Scientist: The target is a bacterial nucleoside 2-deoxyribosyltransferase. What is the site like?

Colleague: It combines hydrophobic loop residues, an accessible strand backbone, and a helix bearing polar and aromatic side chains.

Scientist: Here is the target: MNKETMKTIYLSGPIMDEHDGIAREWREQAKKLLGKKFRLLDPMRRAFRDREVDSANEIVEFDLQDVRDADIIIVNYSKPSIGTSMEIFYAAHDLGKFVVGFSPFSFKDCSPWMVKYCTKILPDLESACNYIDVHFG

And the starting minibinder: QKKMTKEEAKAELERISKNYSKVIKILYKQRAEFVKEYLEESDEDDEYEKAYAELVIDQLDNTINDYEGVYEKRVEELLKIIQ

Colleague: All structures and outcomes here are computed predictions, not laboratory measurements.

Scientist: Binder Val23, in helix 1, touches target Ser127, Asn130 and Tyr131. Is the V23H candidate tighter or looser?

Colleague: Tighter, by prediction, so it becomes the parent sequence. Histidine lies against target Glu126, Ser127 and Asn130, a polar patch that probably suits it better than valine.

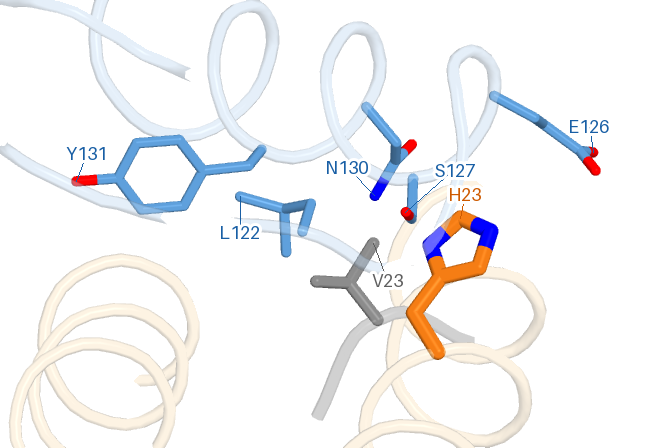
V23H near target Glu126, Ser127 and Asn130, with the old side chain gray, the new orange and target residues blue. In every panel, a dashed line is a polar contact in that particular model; a bond that most other predictions lack is treated as absent in the text.

Scientist: Binder Lys22 pairs with target Glu126, and Leu60, in binder helix 2, touches target Phe107. Would K22Y with L60K help?

Colleague: Probably not; it looks far worse. Tyrosine finds no steady partner, and the new lysine meets target Phe105. Losing a salt bridge or putting charge on an aromatic patch could be responsible.

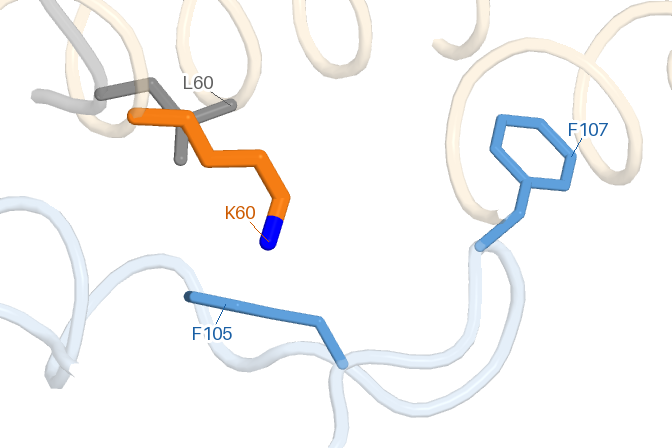
L60K beside target Phe105 and Phe107.

Scientist: Binder Tyr67 touches target Leu122 and Tyr131 and hydrogen-bonds to Asn130. Should I worry about Y67F?

Colleague: Yes, binding is predicted to worsen sharply. Phenylalanine keeps only target Tyr131, suggesting that the hydroxyl helps seat the ring.

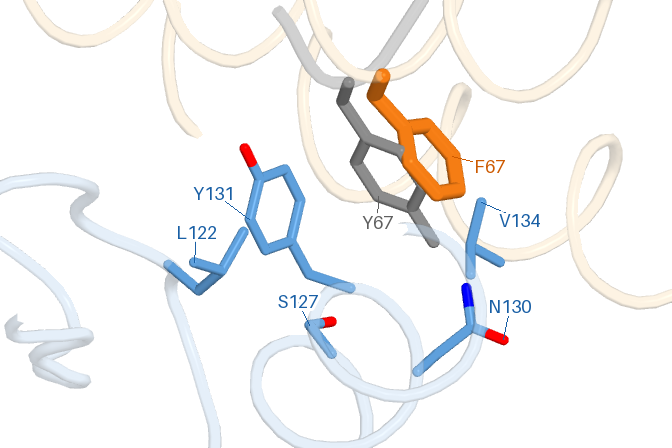
Y67F near target Leu122, Asn130 and Tyr131.

Scientist: Binder Tyr20 grazes target Asn130, and binder Ile26 touches target Pro123. Does Y20F with I26K retain less affinity?

Colleague: No, it is predicted to hold more, and both carry forward. Phenylalanine still grazes target Asn130, while lysine forms a salt bridge with target Asp124 and a hydrogen bond to Ser127. That polar match may help, though neither substitution is isolated.

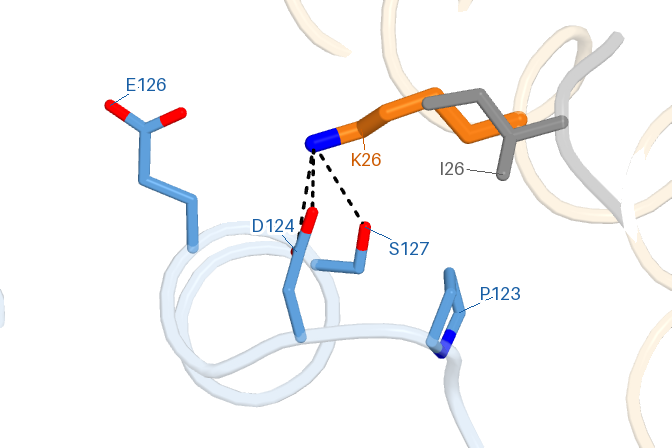
I26K near target Pro123, Asp124 and Ser127.

Scientist: Binder Gln1, in the terminal loop, has no steady target contact. Does Q1N make the binder stick better?

Colleague: No, predicted binding stays roughly level, and the parent sequence stands. Asparagine also finds no partner.

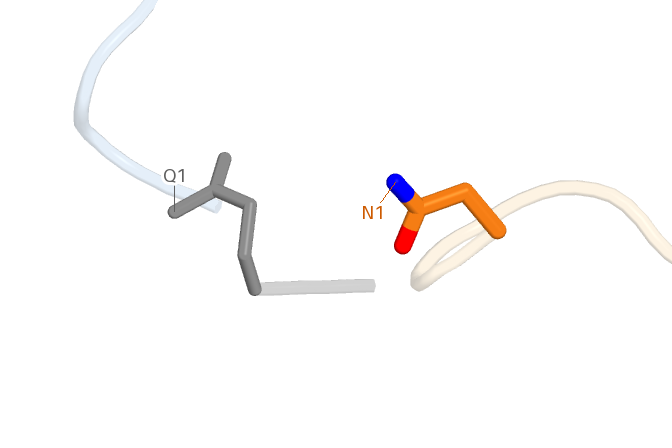
Q1N, with the old binder laid onto the new pose and no target residue close enough to draw.

Scientist: Binder Phe34 covers target Phe105, Ser106 and Phe107. Binder Gln59 hydrogen-bonds to the target backbone at Val115 and Cys118. Is F34V with Q59I tighter or looser?

Colleague: Looser, by prediction. Valine only brushes target Lys108, while isoleucine touches target Val115, Cys118 and Ile121 without hydrogen bonding. Either the missing ring or the missing amide could explain it.

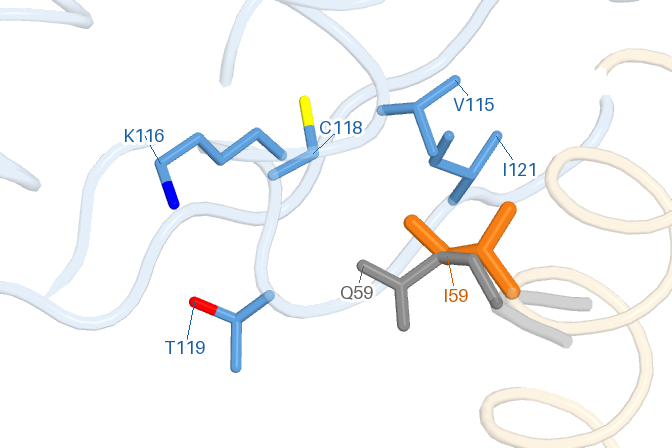
Q59I near target Val115, Cys118 and Ile121.

Scientist: Binder Asp66 touches target Lys120 and hydrogen-bonds to Tyr131. Would D66E help, together with F34N at the ring covering that target loop?

Colleague: Probably not; it looks much worse. Asparagine bonds to the target backbone at Phe105 and Phe107, and glutamate keeps both neighbours but loses the hydrogen bond. Backbone bonds may replace aromatic packing poorly, although either substitution could be responsible.

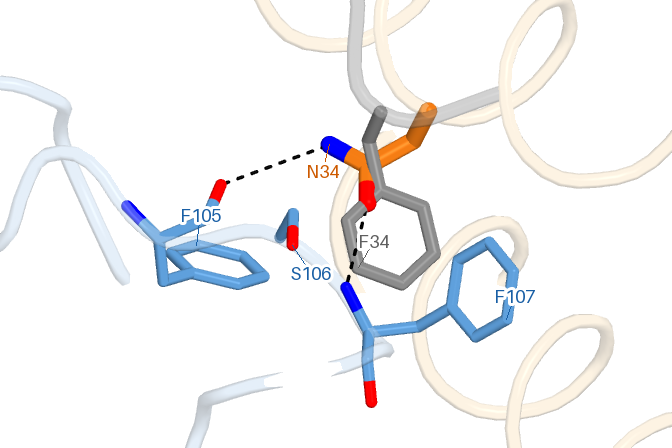
F34N beside target Phe105, Ser106 and Phe107.

Scientist: Binder His23 now hydrogen-bonds to target Ser127, as binder Asp66 does to target Tyr131. Might H23F with D66E wreck binding?

Colleague: It is predicted to weaken it. Phenylalanine covers the same polar patch without that bond, and glutamate trades its bond for a salt bridge with target Lys120. Either lost hydrogen bond may matter.

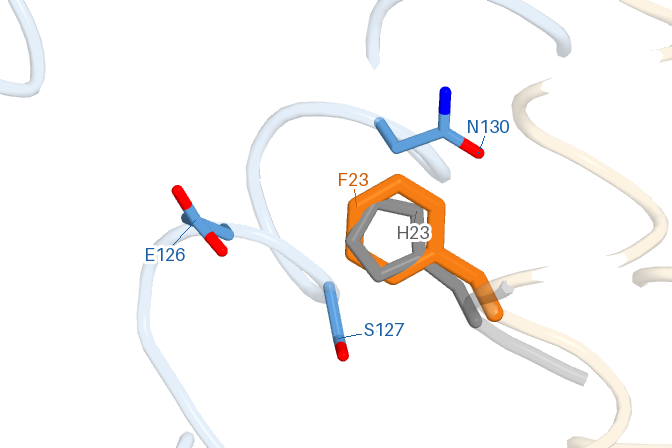
H23F against target Glu126, Ser127 and Asn130.

Scientist: Binder Lys26 engages target Asp124 and Ser127, while binder Gln59 holds the target backbone. Does K26A with Q59W retain less affinity?

Colleague: Yes, far less is predicted. Alanine scarcely reaches the target, and tryptophan touches target Phe105, Val115, Lys120 and Ile121. Added bulk apparently cannot replace the polar bonds lost at both positions.

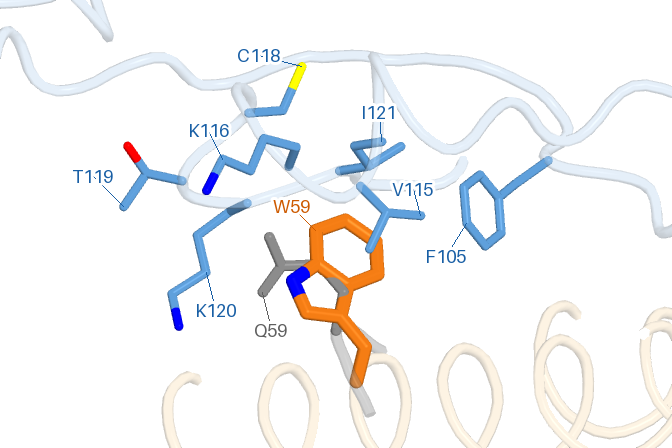
Q59W among target Phe105, Val115, Lys120 and Ile121.

Scientist: Binder Arg15 pairs with target Asp133, near the like-charged target Lys37. Binder Tyr67 meets target Leu122, Asn130 and Tyr131. Does R15L with Y67K stick better?

Colleague: No, predicted binding is far worse. The binder cannot be placed reliably, so its new contacts are unknown. Removing a salt bridge and an aromatic ring together may be too costly.

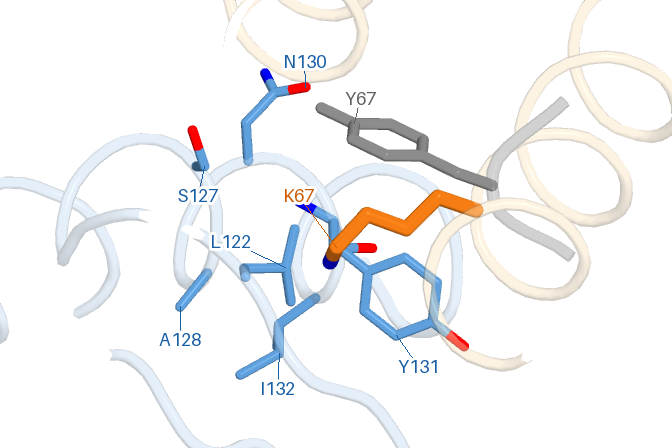
Y67K, laid onto the earlier design's pose, near target Leu122, Asn130 and Tyr131.

Scientist: Binder Gln1 is free, while His23 lies against target Glu126, Ser127 and Asn130. Is Q1N with H23Q tighter or looser?

Colleague: Neither; predicted affinity roughly matches the parent sequence, which stays. The new glutamine keeps those neighbours and hydrogen-bonds to target Glu126 and the Ser127 backbone, so another polar side chain seems acceptable.

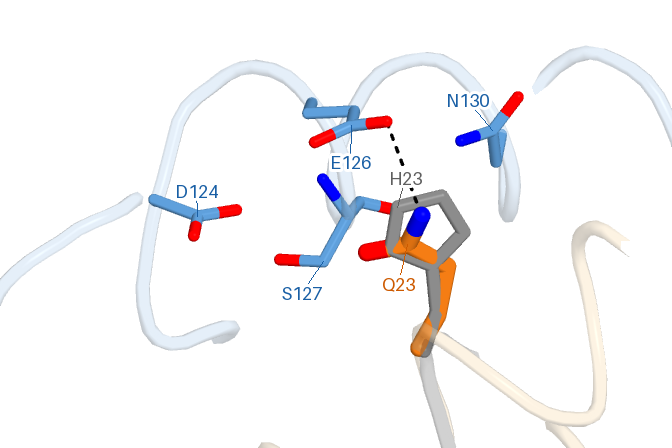
H23Q near target Glu126, Ser127 and Asn130.

Scientist: Binder Asn62 hydrogen-bonds to the backbone of target Thr119. Would N62D improve things?

Colleague: Probably not; it looks unchanged and is not kept. Aspartate instead forms a salt bridge with target Lys120, perhaps an even trade.

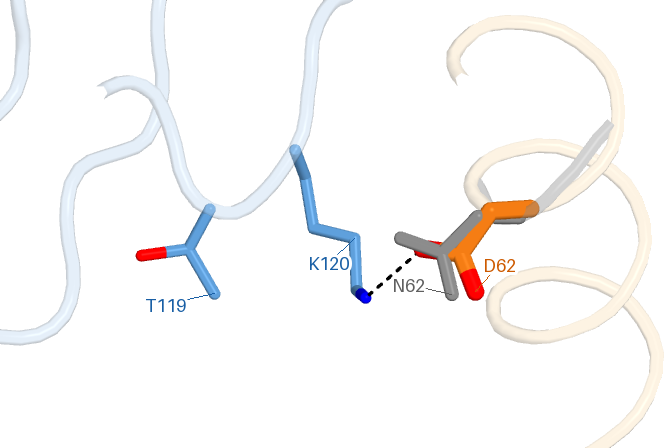
N62D beside target Thr119 and Lys120.

Scientist: Binder Phe20 grazes target Asn130, and binder Glu49 touches target Phe107. Should F20D with E49L worry me?

Colleague: Yes, predicted binding falls steeply. Aspartate has no steady contact, leucine still touches target Phe107, and binder Phe34 loses target Ser106. These small changes hardly explain the drop; the binder's own fold might be disturbed.

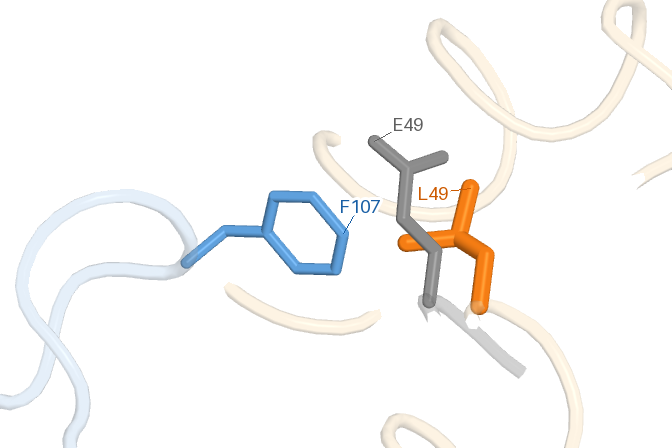
E49L beside target Phe107.

Scientist: Binder Lys26 bonds to target Asp124 and Ser127. Binder Tyr52 touches target Pro112 and bonds to the Cys110 backbone. Does K26Q with Y52W retain less affinity?

Colleague: No, more is predicted, and both enter the parent sequence. Glutamine hydrogen-bonds to target Asp124, while tryptophan spreads across target Cys110, Ser111, Pro112 and Val115. Broader packing may outweigh the lost bonds, but the credit cannot be separated.

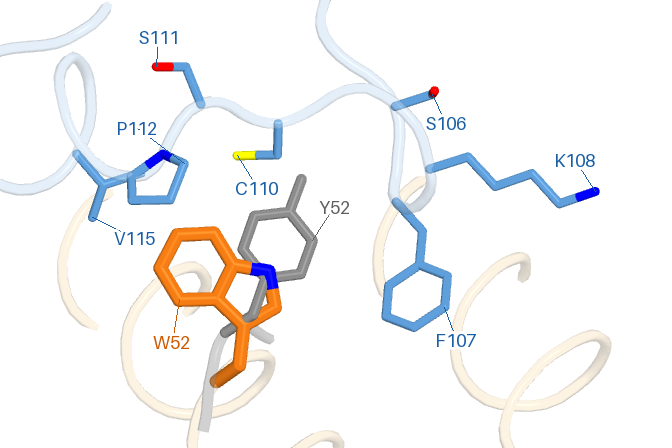
Y52W against target Cys110, Ser111, Pro112 and Val115.

Scientist: Binder Gln30 and Glu37 bond to the target backbone at Ser103 and Phe107, respectively. Does Q30S with E37A stick better?

Colleague: No, predicted binding worsens. Serine touches only target Pro123, and alanine has no steady partner. Both are probably too short to reach the backbone.

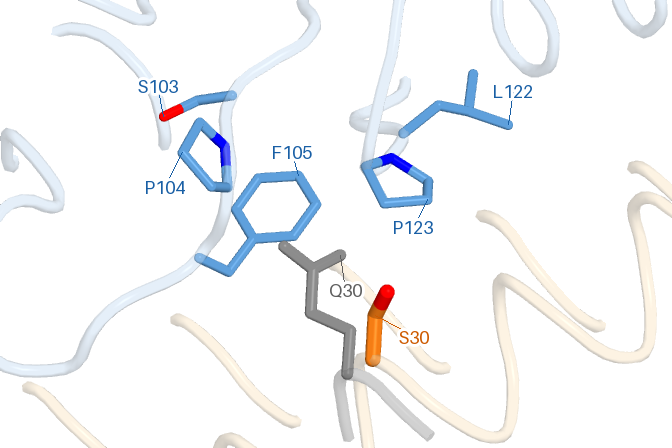
Q30S near target Ser103, Phe105 and Pro123.

Scientist: Binder Asp66 still touches target Lys120 and bonds to Tyr131. Is D66G tighter or looser?

Colleague: Much looser, by prediction. Glycine merely brushes target Tyr131, and besides losing those interactions it may destabilize helix 2.

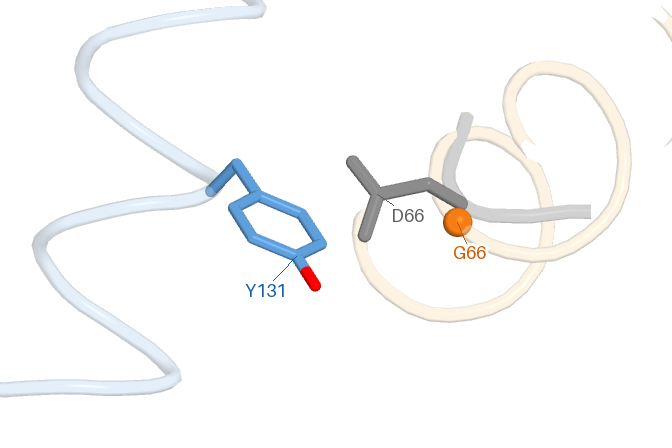
D66G near target Tyr131, with the old binder laid onto the new pose.

Scientist: Which candidate is best overall?

Colleague: The one carrying Y20F, V23H, I26Q and Y52W. It is predicted to bind far better than the start, with a confidently modelled interface: QKKMTKEEAKAELERISKNFSKHIKQLYKQRAEFVKEYLEESDEDDEYEKAWAELVIDQLDNTINDYEGVYEKRVEELLKIIQ

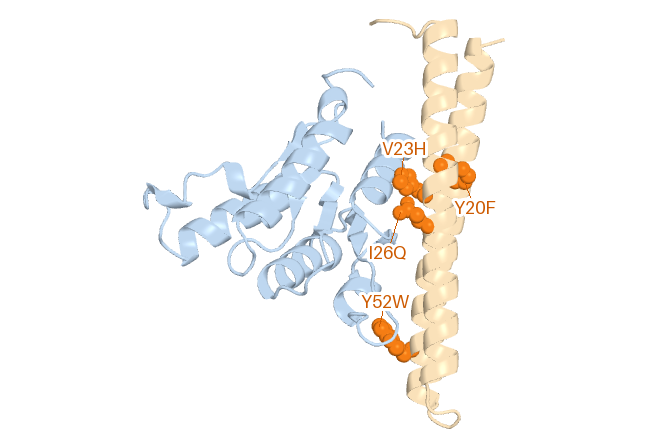
The final complex, with target pale blue, binder pale orange and side chains that differ from the start as orange spheres.

Scientist: What does this target want from a binder?

Colleague: The predictions favor aromatic rings at binder positions 34 and 52, covering the target's surface from Phe105 to Val115. They favor hydrogen-bonding side chains at binder 23 and 26, facing target Asp124 to Asn130, and binder Gln30, Glu37 and Gln59 reaching the target backbone. Much of that rests on paired substitutions; the clearest single cases are histidine over valine at 23, aspartate over glycine at 66, and tyrosine over phenylalanine at 67.

They disfavor shortening the side chains that reach the backbone, or exchanging polar bonds for bulk at binder 23 and 59. New charges at binder 20, 60 and 67 also look risky, though each appears only alongside another substitution.